User: I have a target and a starting nanobody, and I want to learn which changes should improve the binder.

Target, a bacterial HdeA/HdeB family protein: MKSKILTGLLLAAISLPAYTATVRMMGAGNVTCKEWTQLRTSMEYFSVGNWVLGFLSSTAWNTGKDILSAKKADTLFGAVDEFCSKETDQSIADAAVELADQLLDKASTQ

Starting nanobody: QVQLQESGGGLVQAGGSLRLSCKASGITLSDYHTTWYRQAPGKERELVALIYSSGFSITVDSVKGRFTISRDNVQNTVYLEMNNLKPEDTAVYYCNAEDLDTRTQYWGQGTQVTVSS

Predicted structure:
């Protein structure tokens, strides 16, 4: 099951835009960027941050691209901060999708 | 070896200013969240200000408008600019950098700030 999904996801993920409005996101991925910034201020972001790390880890696993090599968690959260500073009404899942696309794009141009 | 080295503390009169520095070696502070804590005699250590890798920064209400945290990525140094100092700001100030992957915290030795009236 995973090997067939991995093969299909690899091809589809390379061709898809920066967002996946046709798929459901569950859990802390539905937290808004506005709330994320509040959680960063109170240092209560760890649960939501872990959701982002899980999403990116799954991206690496499914594509077979080691996009998180040498990355620190706080640097990835900084990328979420940057996205959310521009897109306050979007979700953490939207931020994670954009970050995943950027990381995959850098891996493809190597 | 990770080292955080605070400097810039000293004796200052109320209303004066100081700038504390936290220079790091063995880590790149732009990959960490860096926090200034302070501890007055007989009190618990308390957070004063923090800066995330993004540059987003926070100061606690008691120092808001008087203290500013910043980072120089070229010097690998985090600063705490303290203005309009008050006697209640007297404390040992500590720099902390946290590795969120391992949850390891790195601490400096602290620098004394003494504000006289």
């Amino acid at each position: 099951m995973k090997s067939k999904i991995l093969t299909g996801l690899l091809l589809a993920a390379i061709s898809l835009p920066a967002y996946t409005a046709t798929v459901r996101m569950m859990g802390a991925g539905n937290v808004t960027c506005k709330e994320w910034t509040q959680l960063r201020t109170s240092m209560e972001y760890f649960s939501v941050g872990n959701w982002v790390l899980g999403f990116l880890s799954s991206t690496a696993w499914n594509t077979g691209k080691d996009i998180l090599s040498a990355k620190k968690a706080d640097t990835l959260f900084g990328a979420v901060d940057e996205f959310c500073s521009k897109e306050t009404d979007q979700s953490i899942a939207d931020a994670a999708v954009e970050l995943a696309d950027q990381l995959l794009d850098k891996a493809s141009t190597q | 070896q990770v080292q955080l080295q605070e400097s810039g503390g000293g004796l200052v009169q109320a209303g004066g200013s100081l700038r504390l520095s936290c220079k790091a070696s063995g880590i790149t502070l732009s990959d960490y969240h860096t926090t200034w804590y302070r501890q007055a005699p007989g009190k618990e250590r308390e957070l004063v200000a923090l800066i995330y890798s993004s540059g987003f920064s926070i100061t606690v209400d008691s120092v808001k408008g008087r203290f500013t945290i910043s980072r120089d990525n070229v010097q690998n140094t985090v600063y705490l600019e303290m203005n309009n100092l008050k006697p209640e700001d007297t404390a040992v100030y500590y720099c902390n950098a946290e590795d969120l992957d391992t949850r390891t915290q790195y601490w400096g030795q602290g620098t004394q700030v003494t504000v006289s009236s």

Where does the nanobody sit?

Reply: Numbering each chain sequentially as shown, it sits against helical target residues Arg40, Thr41, Tyr45, Ala73, Asp74, Thr75 and Phe77, plus Met43 and Lys72 in loops. From CDR1, binder Asp31 rests on Lys72 and hydrogen-bonds to Thr75, while the backbone of binder His33 hydrogen-bonds to Asp74. CDR2 does much of the work: binder Leu50 lies on Met43, Tyr52 on Arg40 and Tyr45, and Phe56 on Arg40 and Thr41. In CDR3, binder Leu100 covers Asp74 and Phe77, between Asp99, which forms a salt bridge with Lys72, and Asp101, which lies against Lys72 and Ala73. These structures, and every effect on binding discussed here, are computed estimates; none has been tested in the laboratory.

User: Start with p.Ser57Thr in CDR2. Binder Ser57 has no steady target contact. Will this substitution let the binder engage the target more strongly?

Reply: No, less strongly, by prediction. The starting design remains the best design so far. The model finds no reliable placement for the variant. Threonine is only slightly larger than serine, and the contacts don't explain the loss.

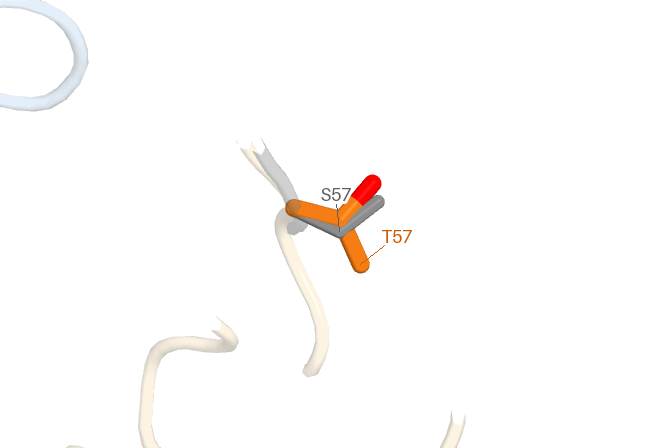
Close-up of p.Ser57Thr laid onto the earlier design's pose, with the old side chain gray and the new one orange; no target residue (blue) is near enough to be drawn. These views use one predicted model apiece and draw its polar contacts as dashes; the text goes by what most predictions agree on, which may be fewer bonds.

User: Next is p.Ile58Tyr, also in CDR2. Binder Ile58 packs against target Thr41. Is the variant worth pursuing for binding?

Reply: No, it is predicted to bind worse, so the starting design stays in front. Tyr58 has no dependable modelled position. The larger, more polar aromatic side chain may not fit here while the rest of the binder is unchanged.

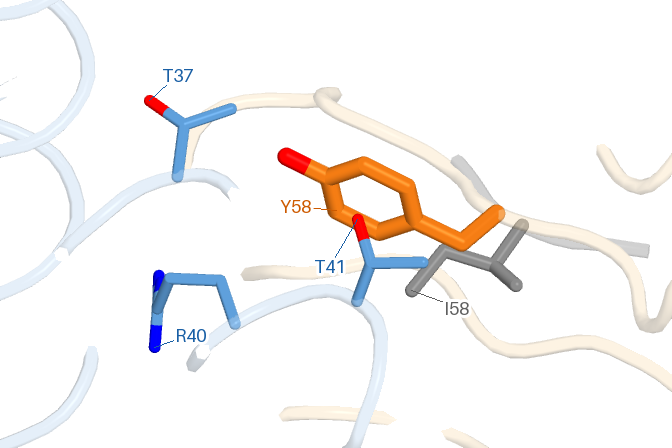
Close-up of p.Ile58Tyr near target residues Thr37, Arg40 and Thr41.

User: Consider p.Phe56Tyr + p.Asp101Leu + p.Arg103Trp. Binder Phe56 lies on target Arg40 and Thr41. Binder Asp101 contacts Lys72 and Ala73, and its side chain hydrogen-bonds to the backbone of Ala73. Arg103, also in CDR3, only grazes Phe46. Rank the variant against the best design so far: which is predicted to bind more strongly?

Reply: The reference is predicted to bind more strongly, so it is kept. None of the three new side chains can be placed with confidence. Leucine can't replace aspartate's charge beside Lys72 or its hydrogen bond, which may contribute, but the three substitutions can't be judged separately.

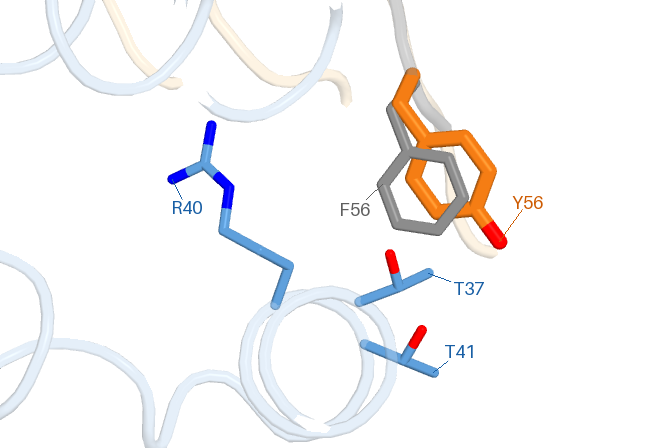
Close-up of p.Phe56Tyr laid onto the earlier design's pose, near target residues Thr37, Arg40 and Thr41.

User: What about p.Asp31Leu + p.Ser53Asn + p.Arg103Met? Binder Asp31 touches target Lys72 and hydrogen-bonds to Thr75. Binder Ser53, in CDR2, packs on Asp74 and hydrogen-bonds to it through its backbone. Arg103 is loosely near Phe46. Is predicted binding raised or lowered?

Reply: Lowered, most likely, according to the predictions. The starting design is still the one to beat. The modelled interface is again unreliable. Leu31 gives up a negative charge that suits Lys72, a plausible part of the loss, though the other two substitutions may share the blame.

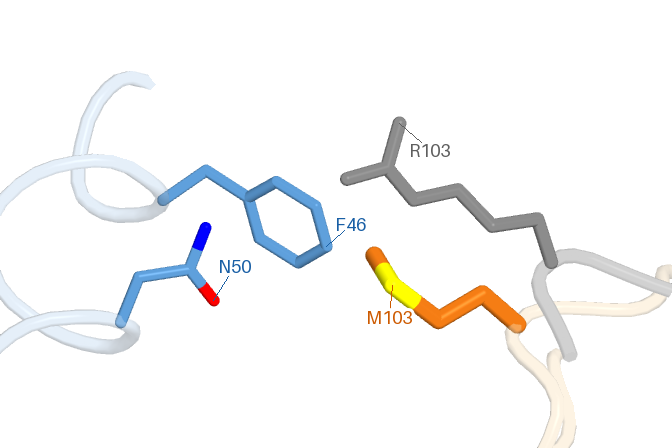
Close-up of p.Arg103Met laid onto the earlier design's pose, near target residues Phe46 and Asn50.

User: Try p.Ile58Tyr + p.Leu100Asp. Binder Ile58 packs on target Thr41, and Leu100 lies on Asp74 and Phe77. Does the variant compromise predicted binding relative to the best design so far?

Reply: No, it's a predicted improvement, and it becomes the best design so far. Tyr58 now settles on Thr41. Asp100 hydrogen-bonds to target Tyr45 and packs on Tyr45, Asp74 and Phe77, while its backbone hydrogen-bonds to Asp74. Since p.Ile58Tyr alone was predicted to be worse, Asp100 appears to make the difference when Tyr58 is present. Its new polar contact with Tyr45 may outweigh the cost of sitting near the like-charged Asp74.

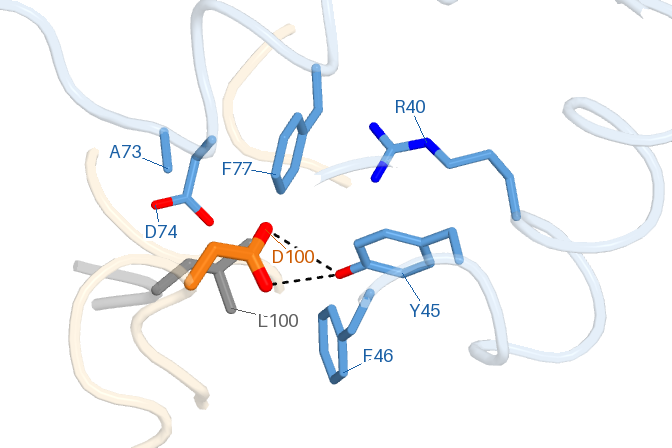
Close-up of p.Leu100Asp near target residues Arg40, Tyr45, Phe46, Ala73, Asp74 and Phe77.

User: Now p.Phe56Asn. In this new design, binder Phe56 packs on target Asp81 and Glu82. Does the substitution reduce predicted binding?

Reply: Yes, it is predicted to reduce it, and the Tyr58/Asp100 design is retained. No trustworthy position emerges for Asn56. Asparagine is smaller and lacks phenylalanine's aromatic surface, which may leave this edge of CDR2 poorly anchored.

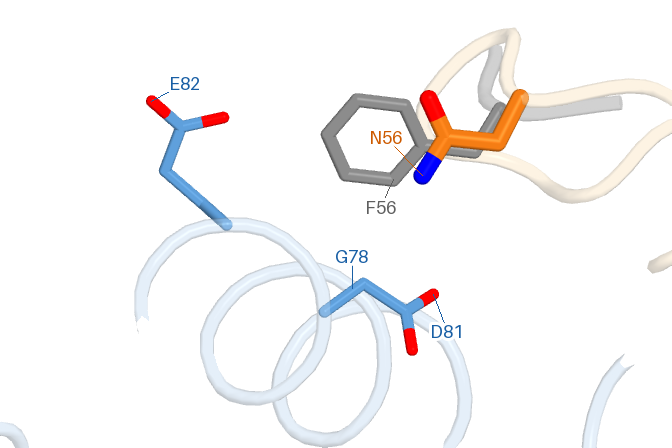
Close-up of p.Phe56Asn near target residues Gly78, Asp81 and Glu82.

User: How about p.Ser53Asp? The side chain of binder Ser53 hydrogen-bonds to the backbone of target Asp74 and packs against that residue. Will aspartate let the binder engage the target more strongly?

Reply: No, far less strongly, the predictions say. The reference is unchanged. The model can't place Asp53 reliably. The likely problem is charge: a second aspartate would face target Asp74, and like charges repel.

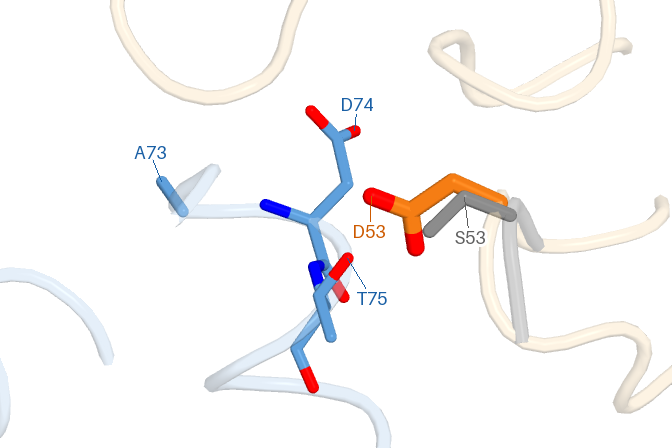
Close-up of p.Ser53Asp laid onto the earlier design's pose, near target residues Ala73, Asp74 and Thr75.

User: Next, p.Tyr32His + p.Ser54Tyr. Binder Tyr32, in CDR1, is only loosely near target Asp74, and Ser54, in CDR2, is loosely near Gly78 and Asp81. Is this variant worth pursuing for binding?

Reply: No, it is predicted to bind much worse, and it isn't carried forward. Neither new residue has a dependable modelled contact. Tyrosine is far bulkier than serine and may crowd position 54, but the pair doesn't show which substitution does the harm.

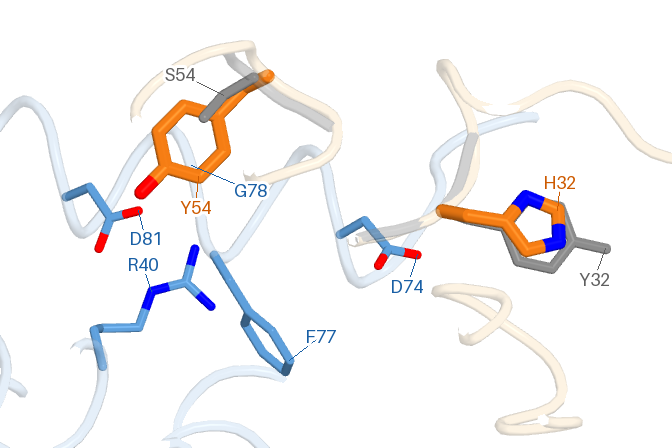
Close-up of p.Tyr32His + p.Ser54Tyr laid onto the earlier design's pose, near target residues Arg40, Asp74, Phe77, Gly78 and Asp81.

User: Rank p.His33Pro against the best design so far. Binder His33 now packs on target Met43 and hydrogen-bonds to Tyr45. Which is predicted to bind more strongly?

Reply: The variant appears much stronger in the predictions and becomes the best design so far. Pro33 packs on target Asp74 instead. Elsewhere, binder Leu47 gains contact with Ser42 and Met43, and Tyr52 reaches Met43, although the Asp99 salt bridge with Lys72 disappears. Proline's rigid ring may hold CDR1 in a favorable shape, but that is an inference; the contacts show only the rearrangement.

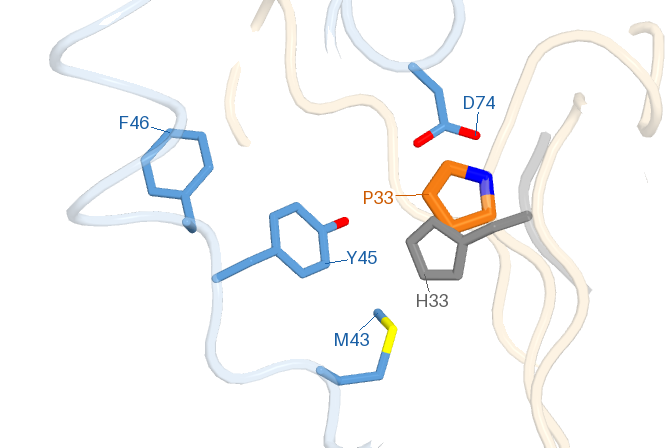
Close-up of p.His33Pro near target residues Met43, Tyr45, Phe46 and Asp74.

User: Then p.Tyr32Trp + p.Tyr52Phe. Binder Tyr32 now hydrogen-bonds to target Lys72. Tyr52 packs on Arg40, Met43, Tyr45 and Asp74, and its side chain hydrogen-bonds to the backbone of Arg40. Would you expect predicted binding to rise or fall?

Reply: Fall sharply, most likely, by prediction, so the Pro33 design stays on top. Phe52 keeps the packing but, without tyrosine's hydroxyl, loses the hydrogen bond. Trp32 merely brushes Asp74. Both lost polar contacts could matter, and the pair doesn't separate them.

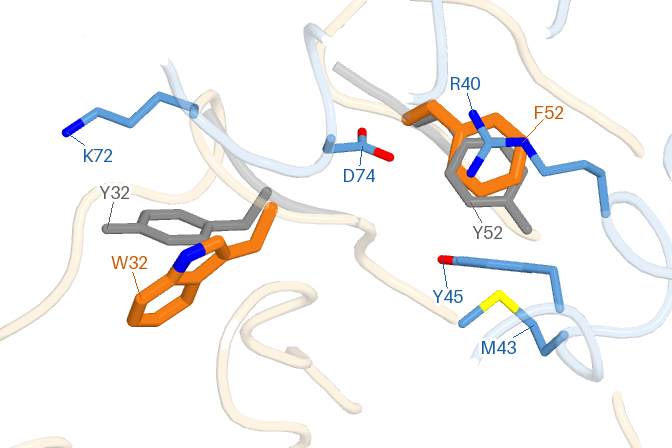
Close-up of p.Tyr32Trp + p.Tyr52Phe near target residues Arg40, Met43, Tyr45, Lys72 and Asp74.

User: Consider p.Tyr58Leu + p.Asp100Leu. Binder Tyr58 lies on target Thr41. Asp100 hydrogen-bonds to Tyr45 and packs on Tyr45, Phe46 and Phe77, with Asp74's like charge nearby. Does the variant compromise predicted binding?

Reply: Yes, severely, by prediction; the reference is kept. Leu58 still touches Thr41, and Leu100 packs on Phe46, Asp74 and Phe77. Leucine can't make the hydrogen bond to Tyr45, a likely contributor, though the change at 58 may matter too.

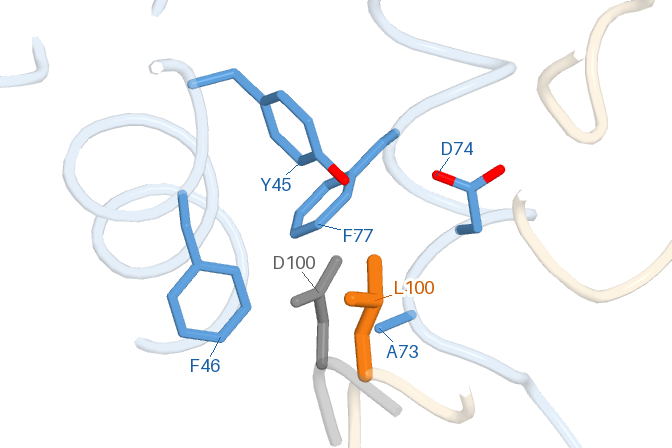
Close-up of p.Asp100Leu near target residues Tyr45, Phe46, Ala73, Asp74 and Phe77.

User: Now p.Tyr52Gln alone. Binder Tyr52 still packs on target Arg40, Met43, Tyr45 and Asp74 and hydrogen-bonds to the backbone of Arg40. Does this reduce predicted binding?

Reply: Yes, the predicted reduction is large, and Tyr52 stays. Gln52 contacts only Arg40, with a hydrogen bond and some packing. Glutamine remains polar but lacks the aromatic ring, so the lost packing is the probable reason.

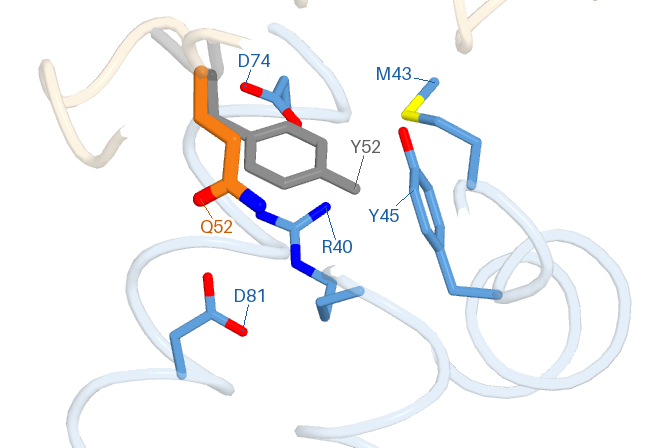
Close-up of p.Tyr52Gln near target residues Arg40, Met43, Tyr45, Asp74 and Asp81.

User: Take p.Tyr32His + p.Ser57Thr + p.Glu98Ser. Binder Tyr32 hydrogen-bonds to target Lys72, Ser57 has no steady contact, and Glu98, in CDR3, is loosely near Met43 and Tyr45. Will this variant engage the target more strongly?

Reply: No, about as strongly, by prediction, so the reference isn't replaced. His32 loses the bond to Lys72 and only skims Asp74. Thr57 still lacks a steady contact, and Ser98 stays loosely near Tyr45. The main packing residues are untouched, which may be why the net effect is so small.

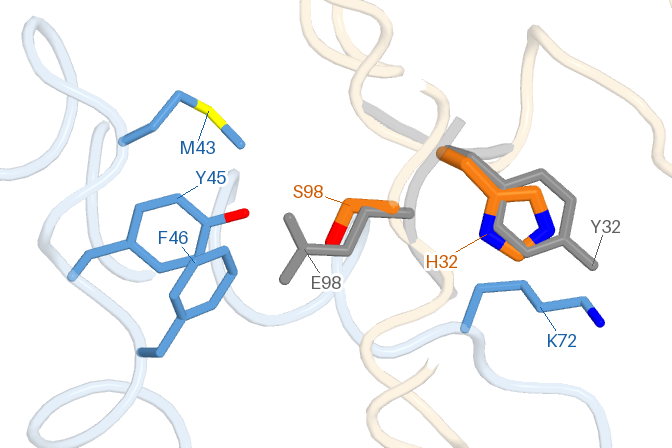
Close-up of p.Tyr32His + p.Glu98Ser near target residues Met43, Tyr45, Phe46 and Lys72.

User: What of p.Pro33His + p.Arg103Leu? Binder Pro33 packs on target Asp74, and Arg103 now packs on Phe46. Is this worth pursuing for binding?

Reply: No, it is predicted to bind far worse, and Pro33 is kept. His33 regains its contact with Met43 and hydrogen bond to Tyr45, while Leu103 still covers Phe46. The loss fits the earlier gain from proline, whose rigidity histidine lacks, but Leu103 may also contribute.

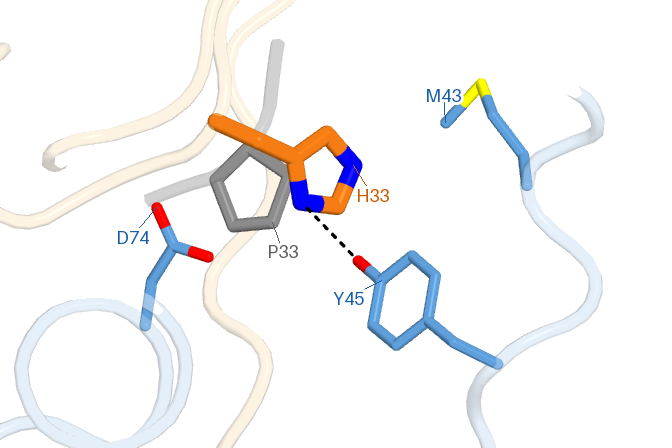
Close-up of p.Pro33His near target residues Met43, Tyr45 and Asp74.

User: Rank p.Tyr32His + p.Glu98Ser + p.Arg103Gln against the best design so far. The old residues are Tyr32, bonded to target Lys72; Glu98, loosely near Met43 and Tyr45; and Arg103, packed on Phe46. Which is predicted to bind more strongly?

Reply: The variant appears stronger in the predictions and becomes the best design so far. Yet its listed contacts are thinner: His32 skims Asp74, Ser98 lies loosely near Tyr45 and Phe46, and Gln103 is only near Asn50. The contacts don't explain the gain, and none of the three substitutions can claim it alone.

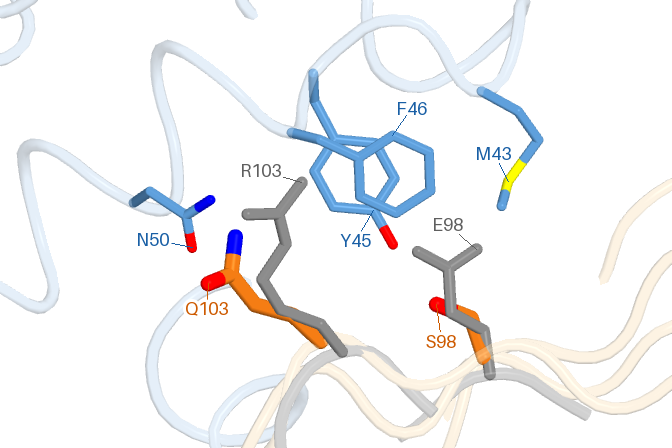
Close-up of p.Glu98Ser + p.Arg103Gln near target residues Met43, Tyr45, Phe46 and Asn50.

User: Next, p.Pro33Leu + p.Ser53Thr. Binder Pro33 packs on target Asp74. Ser53 also packs there and hydrogen-bonds to Asp74 through both backbone and side chain. Is predicted binding likely to go up or down?

Reply: Down, and by a wide margin, in the predictions; the reference holds its place. Thr53 keeps the Asp74 contacts and adds Lys72, but Leu33 sits only loosely near Arg40, Tyr45 and Asp74. The whole binder shifts, and Leu50 loses Thr41 and Met43. Leucine's flexible bulk may suit position 33 poorly, though Thr53 could also drive the shift.

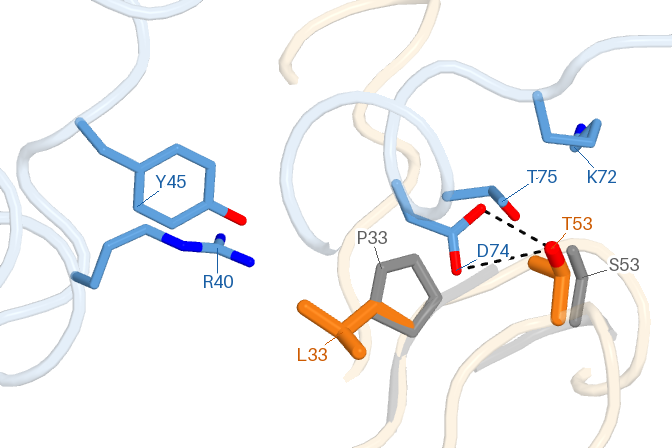
Close-up of p.Pro33Leu + p.Ser53Thr, with the old binder laid onto the new pose, near target residues Arg40, Tyr45, Lys72, Asp74 and Thr75.

User: Consider p.Asp31Glu + p.Tyr52Asn + p.Gln103Thr. Binder Asp31 packs on target Lys72, Tyr52 has its broad packing and its bond to the Arg40 backbone, and Gln103 is loosely near Asn50. Does this compromise predicted binding?

Reply: Yes, badly, by prediction, and the reference stands. Glu31 gains a salt bridge with Lys72, and Thr103 remains near Asn50. Asn52, however, has only loose contact with Arg40 and Asp74. Losing the aromatic ring probably costs more than the added charge pairing returns, although the substitutions came together.

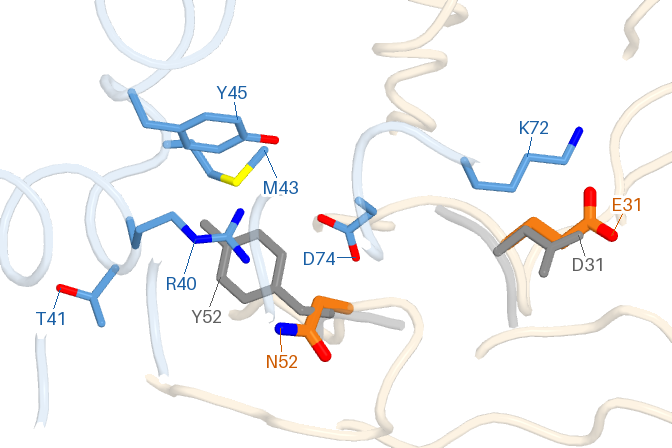
Close-up of p.Asp31Glu + p.Tyr52Asn near target residues Arg40, Thr41, Met43, Tyr45, Lys72 and Asp74.

User: Now p.Thr35Ser + p.Tyr58Gly + p.Asp100Glu. Binder Thr35, in CDR1, is loosely near target Met43, Tyr58 packs on Thr41, and Asp100 bonds to Tyr45 and packs on Tyr45, Phe46 and Phe77. Does this reduce predicted binding?

Reply: Yes, a reduction is predicted, and the reference remains. Glu100 reproduces aspartate's contacts, and Ser35 stays near Met43, but Gly58 has no steady contact. Removing the Tyr58 side chain is a plausible cause, not an isolated one.

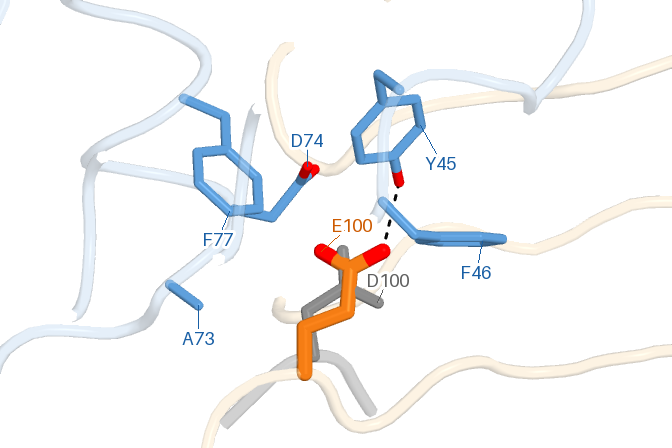
Close-up of p.Asp100Glu near target residues Tyr45, Phe46, Ala73, Asp74 and Phe77.

User: And p.Pro33Ala + p.Tyr52Leu + p.Ser53Asp? Binder Pro33 and Ser53 both contact target Asp74, while Tyr52 packs on Arg40, Met43, Tyr45 and Asp74 and bonds to the Arg40 backbone. Will the variant engage the target more strongly?

Reply: No, far less strongly, by prediction, so it isn't adopted. The model can't settle the altered interface. Leu52 lacks tyrosine's aromatic ring and hydroxyl, and Asp53 puts negative charge near Asp74; either could hurt, and Ala33 may add to it.

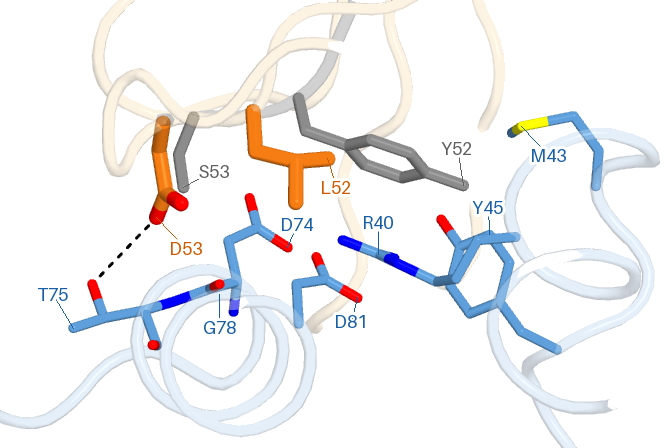
Close-up of p.Tyr52Leu + p.Ser53Asp near target residues Arg40, Met43, Tyr45, Asp74, Thr75, Gly78 and Asp81.

User: Which design finishes best?

Reply: The one carrying p.Tyr32His + p.His33Pro + p.Ile58Tyr + p.Glu98Ser + p.Leu100Asp + p.Arg103Gln. It is predicted to bind far more strongly than the start, with a confidently modelled interface.

Final nanobody: QVQLQESGGGLVQAGGSLRLSCKASGITLSDHPTTWYRQAPGKERELVALIYSSGFSYTVDSVKGRFTISRDNVQNTVYLEMNNLKPEDTAVYYCNASDDDTQTQYWGQGTQVTVSS

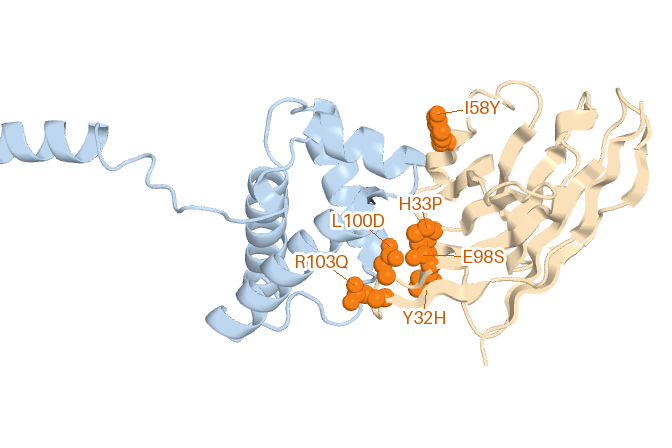
The whole final complex, target pale blue and binder pale orange, with side chains that differ from the start shown as orange spheres.

User: So what does this target want from a binder?

Reply: The predictions favor an aromatic, hydrogen-bonding tyrosine at binder position 52, spread over target Arg40, Met43, Tyr45 and Asp74. Glutamine alone is predicted to be much worse there, and combinations containing phenylalanine, asparagine or leucine also fare far worse in the predictions.

Beside target Asp74, they favor proline at 33 and small, uncharged serine at 53. Proline's predicted gain over histidine is isolated; the losses with leucine and alanine come from combinations. Avoid aspartate at 53, which is predicted to do harm by itself. Threonine and asparagine there are doubtful, having been tried only in company.

At 100, aspartate suits target Tyr45 when Tyr58 is present. Leucine and glutamate appear only in losing combinations, so their own effects are less certain. Tyr58 over Thr41 is favored only alongside Asp100; it is predicted to hurt the starting design.

Keep phenylalanine at 56, since asparagine alone is predicted to weaken binding. Leu50 packs on Thr41 and Met43, but was never varied. Acidic residues at 31 and 101 suit Lys72, though no single substitution tests either. Positions 32, 98 and 103 accept His, Ser and Gln together, with their separate effects unknown.

Above all, don't just count contacts: some variants that keep or gain them are still predicted to bind worse.